# Fitting an Antibody to the DctD Response Regulatory Domain

An arginine projects from a helix in the response regulatory domain of DctD, the C4-dicarboxylate transport transcriptional regulatory protein of Rhizobium meliloti. It marks our target site, and our binder is an antibody Fv. All structures and outcomes here are computed rather than measured, so real binding may differ.

Target: SVFLIDDDRDLRKAMQQTLELAGFTVSSFASATEALAGLSADFAGIVISDIRMPGMDGLALFRKILALDPDLPMILVTGHGDIPMAVQAIQDGAYDFIAKPFAADRLVQSARRAE

Starting design: VH: EVQLVQSGAEVKKPGESLKISCKGSGYDFTILELGWVRQMPGKGLEWMGDILPKYSSTYYSEKFKVQVTISADKSISTAYLQWSSLKASDTAMYYCARPPTITSDFPGYWGQGTLVTVSS VL: DIVMTQTPLSLSVTPGQPASISCRSSQSLEDSGGNNFLHWYLQKPGQSPQLLIYEASNLDEGVPDRFSGSGSGTDFTLKISRVEAEDVGVYYCMQTSYNIYTFGQGTKVEIK

The predicted pose of the binder on its target:
């Protein structure tokens, strides 16, 4: 199963559809706060999150996930201005990052490897 | 009971180094961010940065990024704030703080403060 | 950079009367889920700051219900329905959006 976080409703919907067509069960959220509230201690899926979001951003969310379960794979979706932040997250243990714009199969490929 | 206990007051001269400490107890020190806040005499509060001790993951306010080093020793549940060369403008009260819960991103528990005085 | 502006900077209140403190941010503190990343602290004379209200309107455990918080986006208000002597000190708003943490300048509340 997949927790998907992106504050952009159209992109979030597109990514959810892409993942569902590929056979994933997806829970999607507009904010990191709502995703954290829904995340149980025994969640065994993957997390896919945008980096730049109002409020708690994707890096802040990643630090919280590291504290909860360092083995929980997290994939960060990044705009061109966020690549240094994404590289830092990979060095700190994030599973992968995906630069916008991206092809649908790039997203599915990363999610399949993380599962 | 959650407690944050800071090291005692310091009187220093410009150019000297200093390392002050904050010891956390009553919780798992390694999985919660521990932050530092400065309060210059008669002034307001300024967030300096924090550390997630388990991974030594630090984040600094841009203002303080090159002025201080934040670190932690997980084995003794202690975080540190360190200057390599103090200036008179570093005279202030320094507080450590942590969030109320693992999912919170705002200070909830505060240490008692460490007064640092830097004067010739 | 997010600039936090508190008004008034000083407030002198007759005991038992209400007090109101405003906090304005230079940009919205509201996320896409409607959560506001704005918190209120009280620093009593000679003490560490203490949390009063988190996420605009939630009272921290043990805080008297005469304190309340409201607002969203860029404009937030802390209210004390009946000021007591123990409420004296400096009140700070603080924002935690985008992993950038900023306090307001503080509002000193005194009893007259």
């Amino acid at each position: 199963s997949v927790f998907l976080i992106d504050d952009d409703r159209d992109l979030r919907k597109a990514m959810q559809q892409t993942l569902e067509l590929a056979g994933f069960t997806v829970s999607s959220f507009a904010s990191a706060t709502e995703a954290l509230a829904g995340l149980s201690a025994d969640f065994a899926g993957i997390v896919i999150s945008d980096i730049r979001m109002p409020g708690m951003d994707g890096l802040a969310l990643f630090r919280k996930i590291l504290a909860l379960d360092p083995d929980l794979p997290m994939i960060l979706v990044t705009g061109h201005g966020d690549i240094p932040m994404a590289v830092q997250a990979i060095q700190d243990g994030a599973y992968d990052f995906i630069a916008k714009p991206f092809a649908a199969d790039r997203l599915v490929q990363s999610a399949r490897r993380a599962e | 009971e959650v407690q944050l206990v800071q090291s005692g007051a310091e009187v220093k001269k410009p150019g000297e180094s200093l390392k002050i400490s904050c010891k956390g107890s009553g919780y798992d020190f390694t999985i919660l961010e521990l932050g530092w806040v400065r309060q210059m005499p008669g002034k307001g509060l300024e967030w300096m940065g924090d550390i997630l001790p388990k991974y030594s993951s630090t984040y600094y306010s841009e203002k303080f990024k090159v002025q201080v080093t934040i670190s932690a020793d997980k084995s003794i549940s202690t975080a540190y704030l360190q200057w390599s060369s103090l200036k008179a403008s570093d005279t202030a009260m320094y507080y450590c703080a942590r969030p109320p819960t693992i999912t919170s991103d705002f200070p909830g528990y505060w240490g008692q403060g460490t007064l640092v005085t830097v004067s010739s | 950079d997010i600039v936090m502006t508190q008004t008034p900077l000083s407030l002198s209140v007759t005991p038992g009367q209400p007090a109101s403190i405003s906090c304005r941010s230079s940009q919205s503190l509201e996320d896409s889920g409607g959560n506001n990343f704005l918190h209120w602290y009280l620093q009593k004379p000679g003490q560490s700051p203490q949390l009063l209200i988190y996420e605009a309107s939630n009272l921290d455990e043990g805080v008297p219900d005469r304190f309340s918080g409201s607002g969203s986006g860029t404009d937030f208000t802390l209210k004390i329905s009946r000021v007591e002597a123990e409420d004296v000190g400096v009140y700070y708003c603080m924002q935690t959006s985008y992993n950038i943490y900023t306090f307001g300048q503080g509002t000193k509340v005194e009893i007259k």

HC and LC mark the binder's heavy and light chains, each numbered sequentially. Residues without a chain label belong to the target.

Initially, Arg63 forms a salt bridge with HC Asp50, and Lys64 with HC Glu33, while the LC lies against the loop around Pro54. Each design is compared with the parent, the best design so far, and changes carry forward only when they improve on it.

## The helix and its neighboring loop

Problem: True or false: changing HC serine 57 to isoleucine and LC glycine 33 to glutamate would outperform the parent.

Solution: False, the two are predicted to tie. HC Ile57 keeps the backbone hydrogen bond to Arg63 and trades the side-chain one for packing against Arg63 and Asp92. LC Glu33 reaches Ala30 but sits near the like-charged Glu34, so gains and costs may cancel.

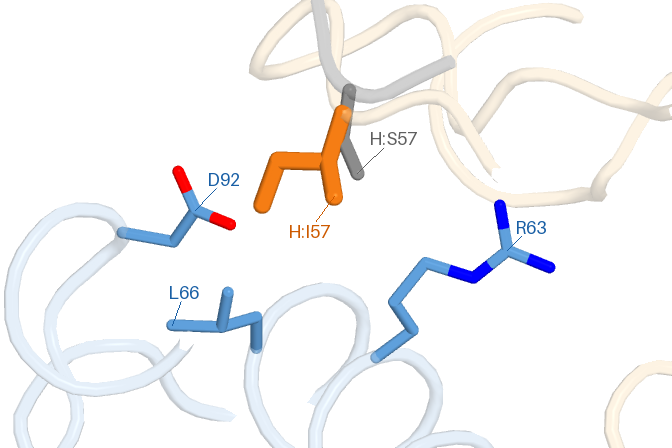
HC serine 57 to isoleucine, with the old side chain gray, the new one orange, and target Arg63, Leu66 and Asp92 blue. These views use one predicted model apiece and draw its polar contacts as dashes; some don't hold up in repeat predictions, and the text doesn't count them.

Problem: Would changing HC threonine 103 to tryptophan and LC tyrosine 98 to phenylalanine hurt the binder's grip?

Solution: Yes, predicted binding weakens. LC Phe98 preserves the tyrosine's contacts. HC Trp103 rests against Leu36, which threonine only grazes, but HC Ile31 loses Ala67 and HC Ile102 loses Ala67 and Leu68. The bulky ring may displace its neighbors.

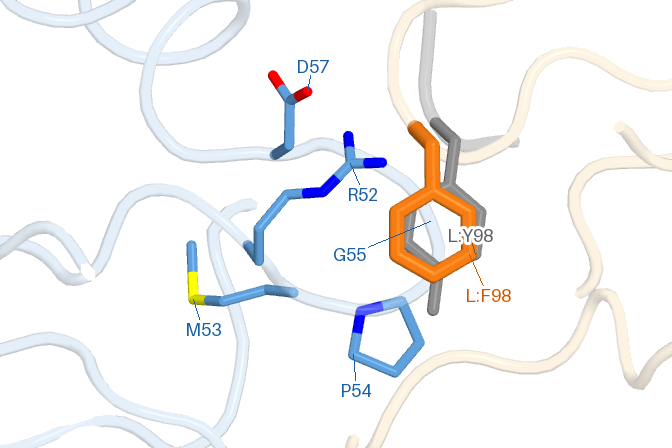
LC tyrosine 98 to phenylalanine, beside Met53, Pro54 and Gly55.

Problem: True or false: changing LC serine 32 and LC tyrosine 98 to arginine affects binding very little.

Solution: True, as modelled. LC Arg32 adds a salt bridge to Asp7. LC Arg98 loses Met53 but retains Pro54 and the hydrogen bond to Gly55, which joins backbones and so needs no particular side chain.

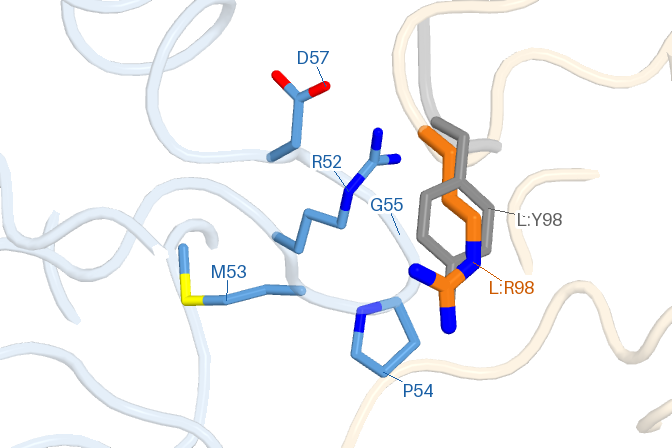
LC tyrosine 98 to arginine, near Met53, Pro54 and Gly55.

Problem: True or false: changing HC glutamate 33 to aspartate and HC serine 104 to lysine would beat the parent.

Solution: False, it is predicted to do far worse. The parent holds Lys64 through both positions, whereas this design cannot be placed reliably. Perhaps the shorter acid falls short of Lys64 while the new lysine repels it.

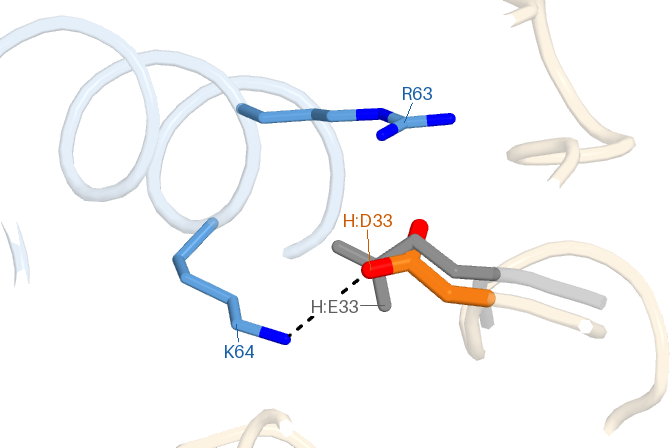
HC glutamate 33 to aspartate, with Arg63 and Lys64.

Problem: Would changing HC lysine 54 and HC threonine 103 to leucine loosen the grip?

Solution: No, binding is expected to hold steady. HC position 54 remains peripheral, and HC Leu103 meets Leu36. HC Tyr59 gains packing, but HC Ser57 loses a hydrogen bond to Arg63 and LC Asn35 leaves Thr33, suggesting an even trade.

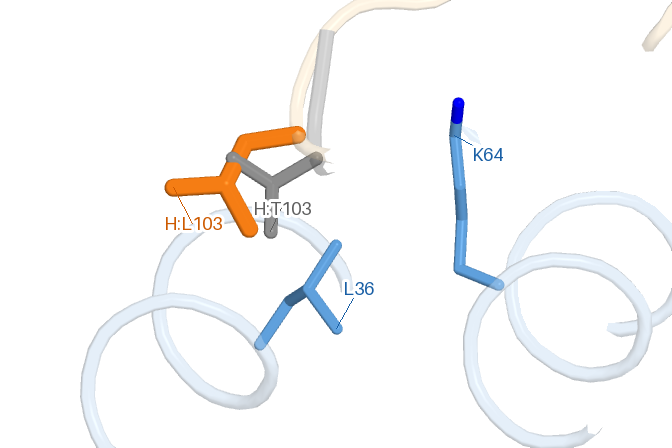
HC threonine 103 to leucine, beside Leu36 and Lys64.

Problem: True or false: changing LC phenylalanine 37 to tyrosine and LC tyrosine 98 to serine makes little difference.

Solution: False; predicted binding deteriorates sharply, and no trustworthy arrangement emerges. The parent's rings cover the loop from Met53 to Met56. Removing one and adding a polar hydroxyl to the other may spoil that cover, though we cannot divide the blame.

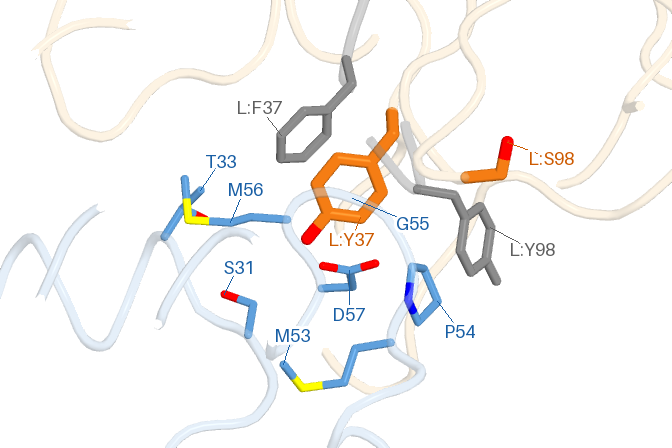
LC phenylalanine 37 to tyrosine and LC tyrosine 98 to serine, around Met53, Pro54, Gly55 and Met56.

## The helix end and the Leu36 patch

Problem: True or false: changing HC tyrosine 55 to valine and HC serine 57 to isoleucine would outperform the parent.

Solution: True, by a large predicted margin, and this becomes the parent. HC Val55 gives up a hydrogen bond to the Leu66 backbone but still packs there, while HC Ile57 lies against Arg63 and Asp92. HC Glu33 gains a salt bridge to Arg63, and HC Leu52 reaches Ala67. Since HC Ile57 appears earlier in a tie, the smaller valine, or the pairing, may let the loop seat better.

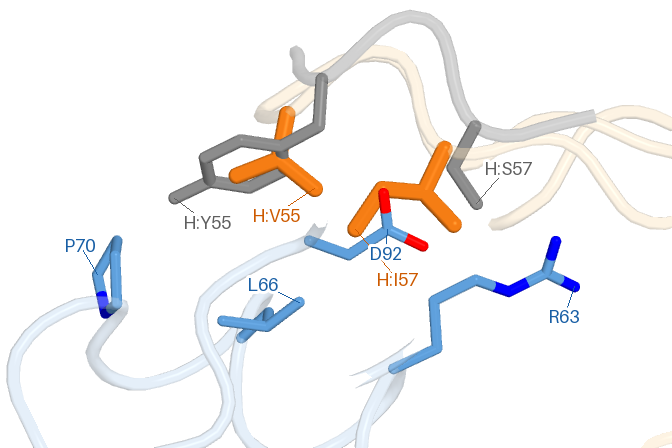
HC tyrosine 55 to valine and HC serine 57 to isoleucine, with Arg63, Leu66 and Asp92.

Problem: Would changing HC lysine 54 and HC threonine 103 to tyrosine hurt binding?

Solution: Yes, the computed grip weakens. In this parent, HC Lys54 packs against Ala67 and hydrogen bonds to its backbone; tyrosine keeps only the Pro70 contact. HC Tyr103 touches Leu36 as threonine already does, apparently offering no compensation.

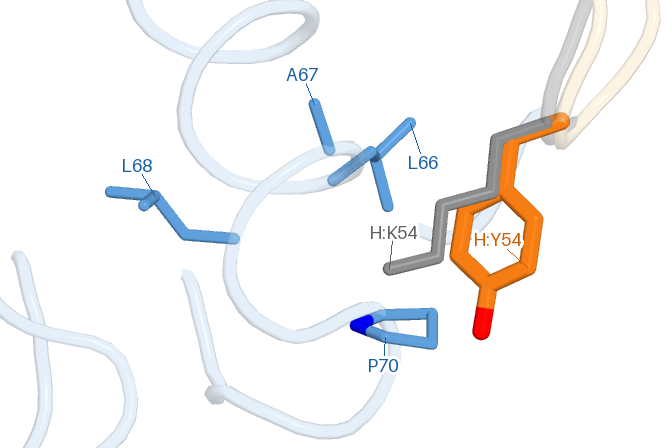
HC lysine 54 to tyrosine, near Ala67 and Pro70.

Problem: True or false: changing HC threonine 103 to leucine and LC threonine 96 to aspartate leaves binding where it is.

Solution: False; predicted binding improves slightly, and both changes carry forward. HC Leu103 stays on Leu36, a natural hydrophobic partner, and LC Asp96 merely brushes Gly55, as before. A new salt bridge from HC Asp105 to Lys64 may help, but neither change earns sole credit.

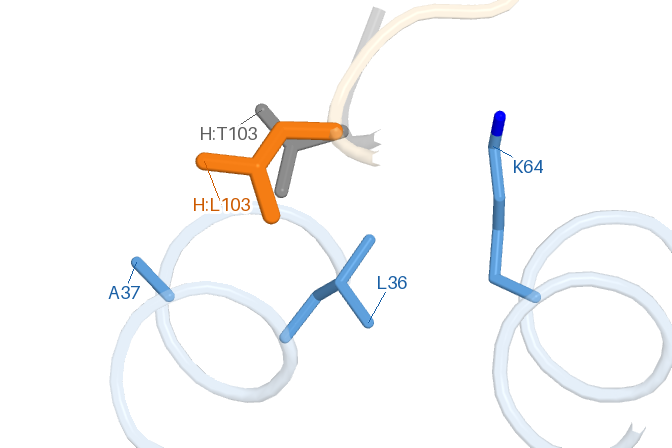
HC threonine 103 to leucine, with Leu36, Ala37 and Lys64.

## Around Asp57 and Lys64

Problem: True or false: changing LC aspartate 31 to tyrosine and LC asparagine 99 to arginine would beat the parent.

Solution: False, it is predicted to fall far behind. LC Tyr31 keeps Pro54, and LC Arg99 turns glancing contacts into packing and a salt bridge with Asp57. However, the HC loses contacts with Leu59, Leu66 and Pro70. Accommodating the long arginine may unsettle the other chain.

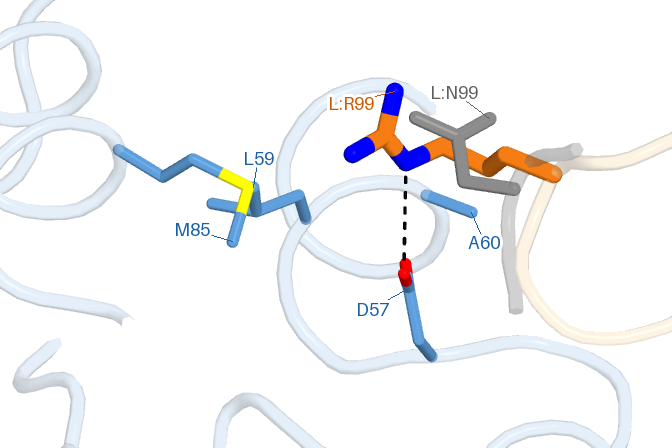
LC asparagine 99 to arginine, beside Asp57, Leu59 and Ala60.

Problem: Would changing HC serine 104 to threonine and LC asparagine 99 to serine weaken the grip?

Solution: No, modelled binding holds steady. HC Thr104 preserves the backbone hydrogen bond to Lys64. LC Ser99 gains hydrogen bonds to Asp57, perhaps offset as HC Glu33 and HC Ile57 lose polar links to Arg63.

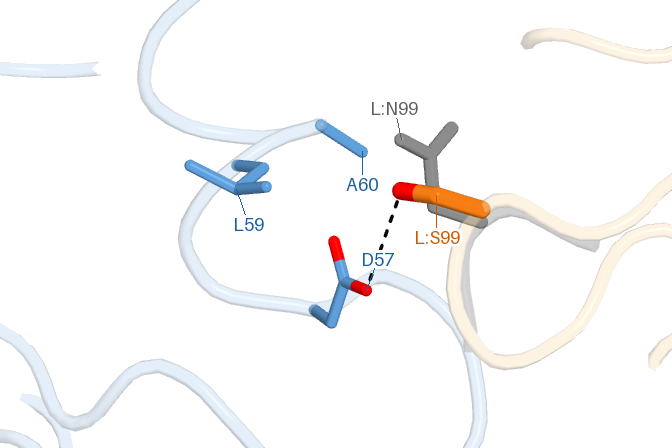
LC asparagine 99 to serine, near Asp57, Leu59 and Ala60.

Problem: True or false: changing HC threonine 30 to alanine, HC threonine 58 to serine and HC serine 104 to threonine alters binding very little.

Solution: True, a tie is predicted. The first two positions have little or no target contact, and the third keeps its backbone bond to Lys64. Some neighboring contacts with Arg63 and Lys64 lapse without evident cost.

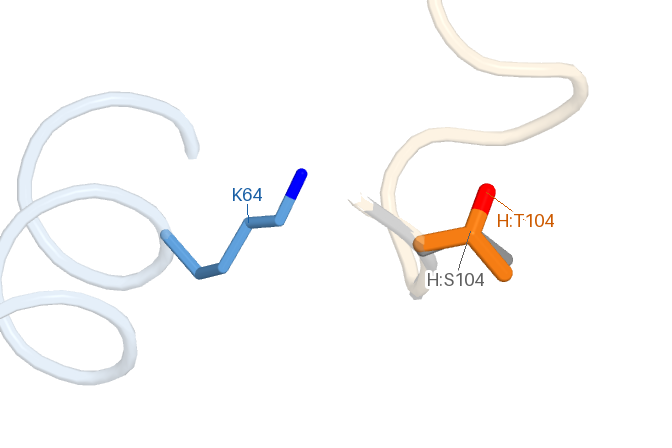
HC serine 104 to threonine, with Lys64.

## The surface between Leu36 and Met56

Problem: True or false: changing HC isoleucine 102 to phenylalanine, HC serine 104 to threonine and HC aspartate 105 to isoleucine would outperform the parent.

Solution: True, predicted binding improves, and this becomes the parent. HC Phe102 exchanges Leu68 for packing against Leu36 and Lys64, while HC Ile105 trades the Lys64 salt bridge for contact with Met56. The backbone bonds to Lys64 survive. Better hydrophobic coverage plausibly outweighs the lost charge pair, although no change is tested alone.

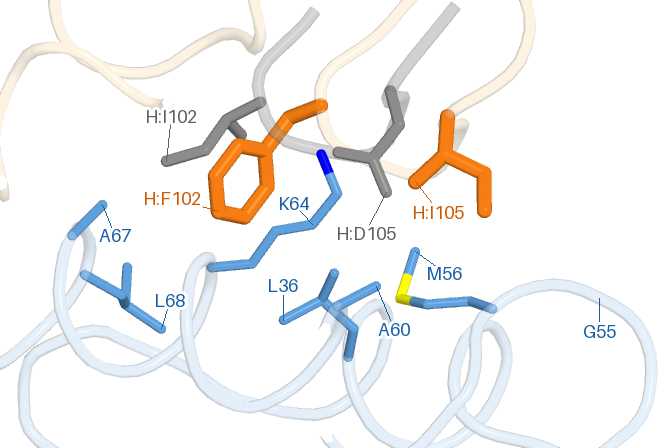
HC isoleucine 102 to phenylalanine and HC aspartate 105 to isoleucine, among Leu36, Met56 and Lys64.

Problem: Would changing HC phenylalanine 102 to tryptophan, HC leucine 103 to isoleucine and LC phenylalanine 37 to histidine hurt the grip?

Solution: Yes, weaker binding is expected. HC Trp102 shifts its packing from Lys64 to Leu68, HC Ile103 swaps Ala37 for Thr33, and LC His37 keeps Pro54 and Gly55. HC Leu52 loses Ala67, but these exchanges do not clearly explain the decline.

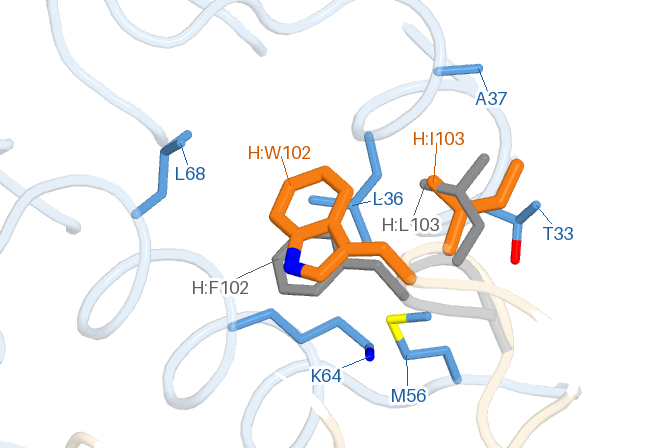
HC phenylalanine 102 to tryptophan and HC leucine 103 to isoleucine, near Thr33, Leu36, Lys64 and Leu68.

## The whole interface

The best design combines HC Val55, HC Ile57, HC Phe102, HC Leu103, HC Thr104, HC Ile105 and LC Asp96. Its interface is confidently modelled, and its predicted binding is far better than the starting design's.

Final design: VH: EVQLVQSGAEVKKPGESLKISCKGSGYDFTILELGWVRQMPGKGLEWMGDILPKVSITYYSEKFKVQVTISADKSISTAYLQWSSLKASDTAMYYCARPPTFLTIFPGYWGQGTLVTVSS VL: DIVMTQTPLSLSVTPGQPASISCRSSQSLEDSGGNNFLHWYLQKPGQSPQLLIYEASNLDEGVPDRFSGSGSGTDFTLKISRVEAEDVGVYYCMQDSYNIYTFGQGTKVEIK

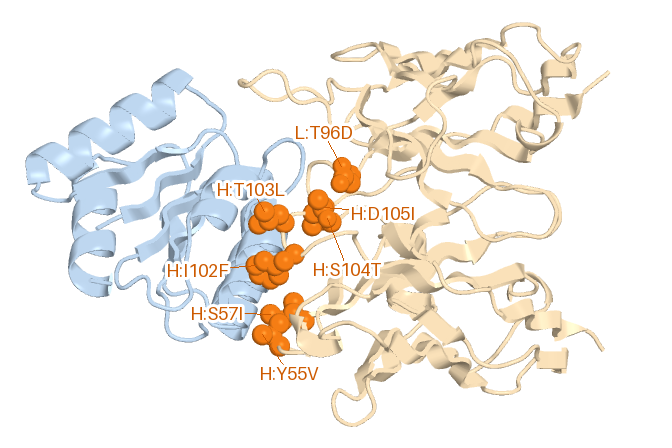
The final complex, with the target pale blue, the binder pale orange and the changed side chains as orange spheres.

What does this target want? The predictions favor acids at HC 33 and HC 50 facing the basic pair Arg63 and Lys64. Around them, they favor branched hydrophobic side chains at HC 55 and HC 57, with HC Lys54 reaching the Ala67 backbone. Phenylalanine, leucine and isoleucine at HC 102, 103 and 105 cover Leu36 and Met56, while backbone hydrogen bonds hold Lys64. LC Phe37 and LC Tyr98 cover the Pro54 loop, although a long arginine appears tolerable at LC 98.

Because changes come in groups, the cautions are inferences. The predictions disfavor shortening HC Glu33 while putting a positive charge near Lys64, placing large aromatic rings at HC 103, and stripping the LC's cover from the loop. They also disfavor bulk at LC 31 and LC 99 together, where a new salt bridge comes with lost HC packing.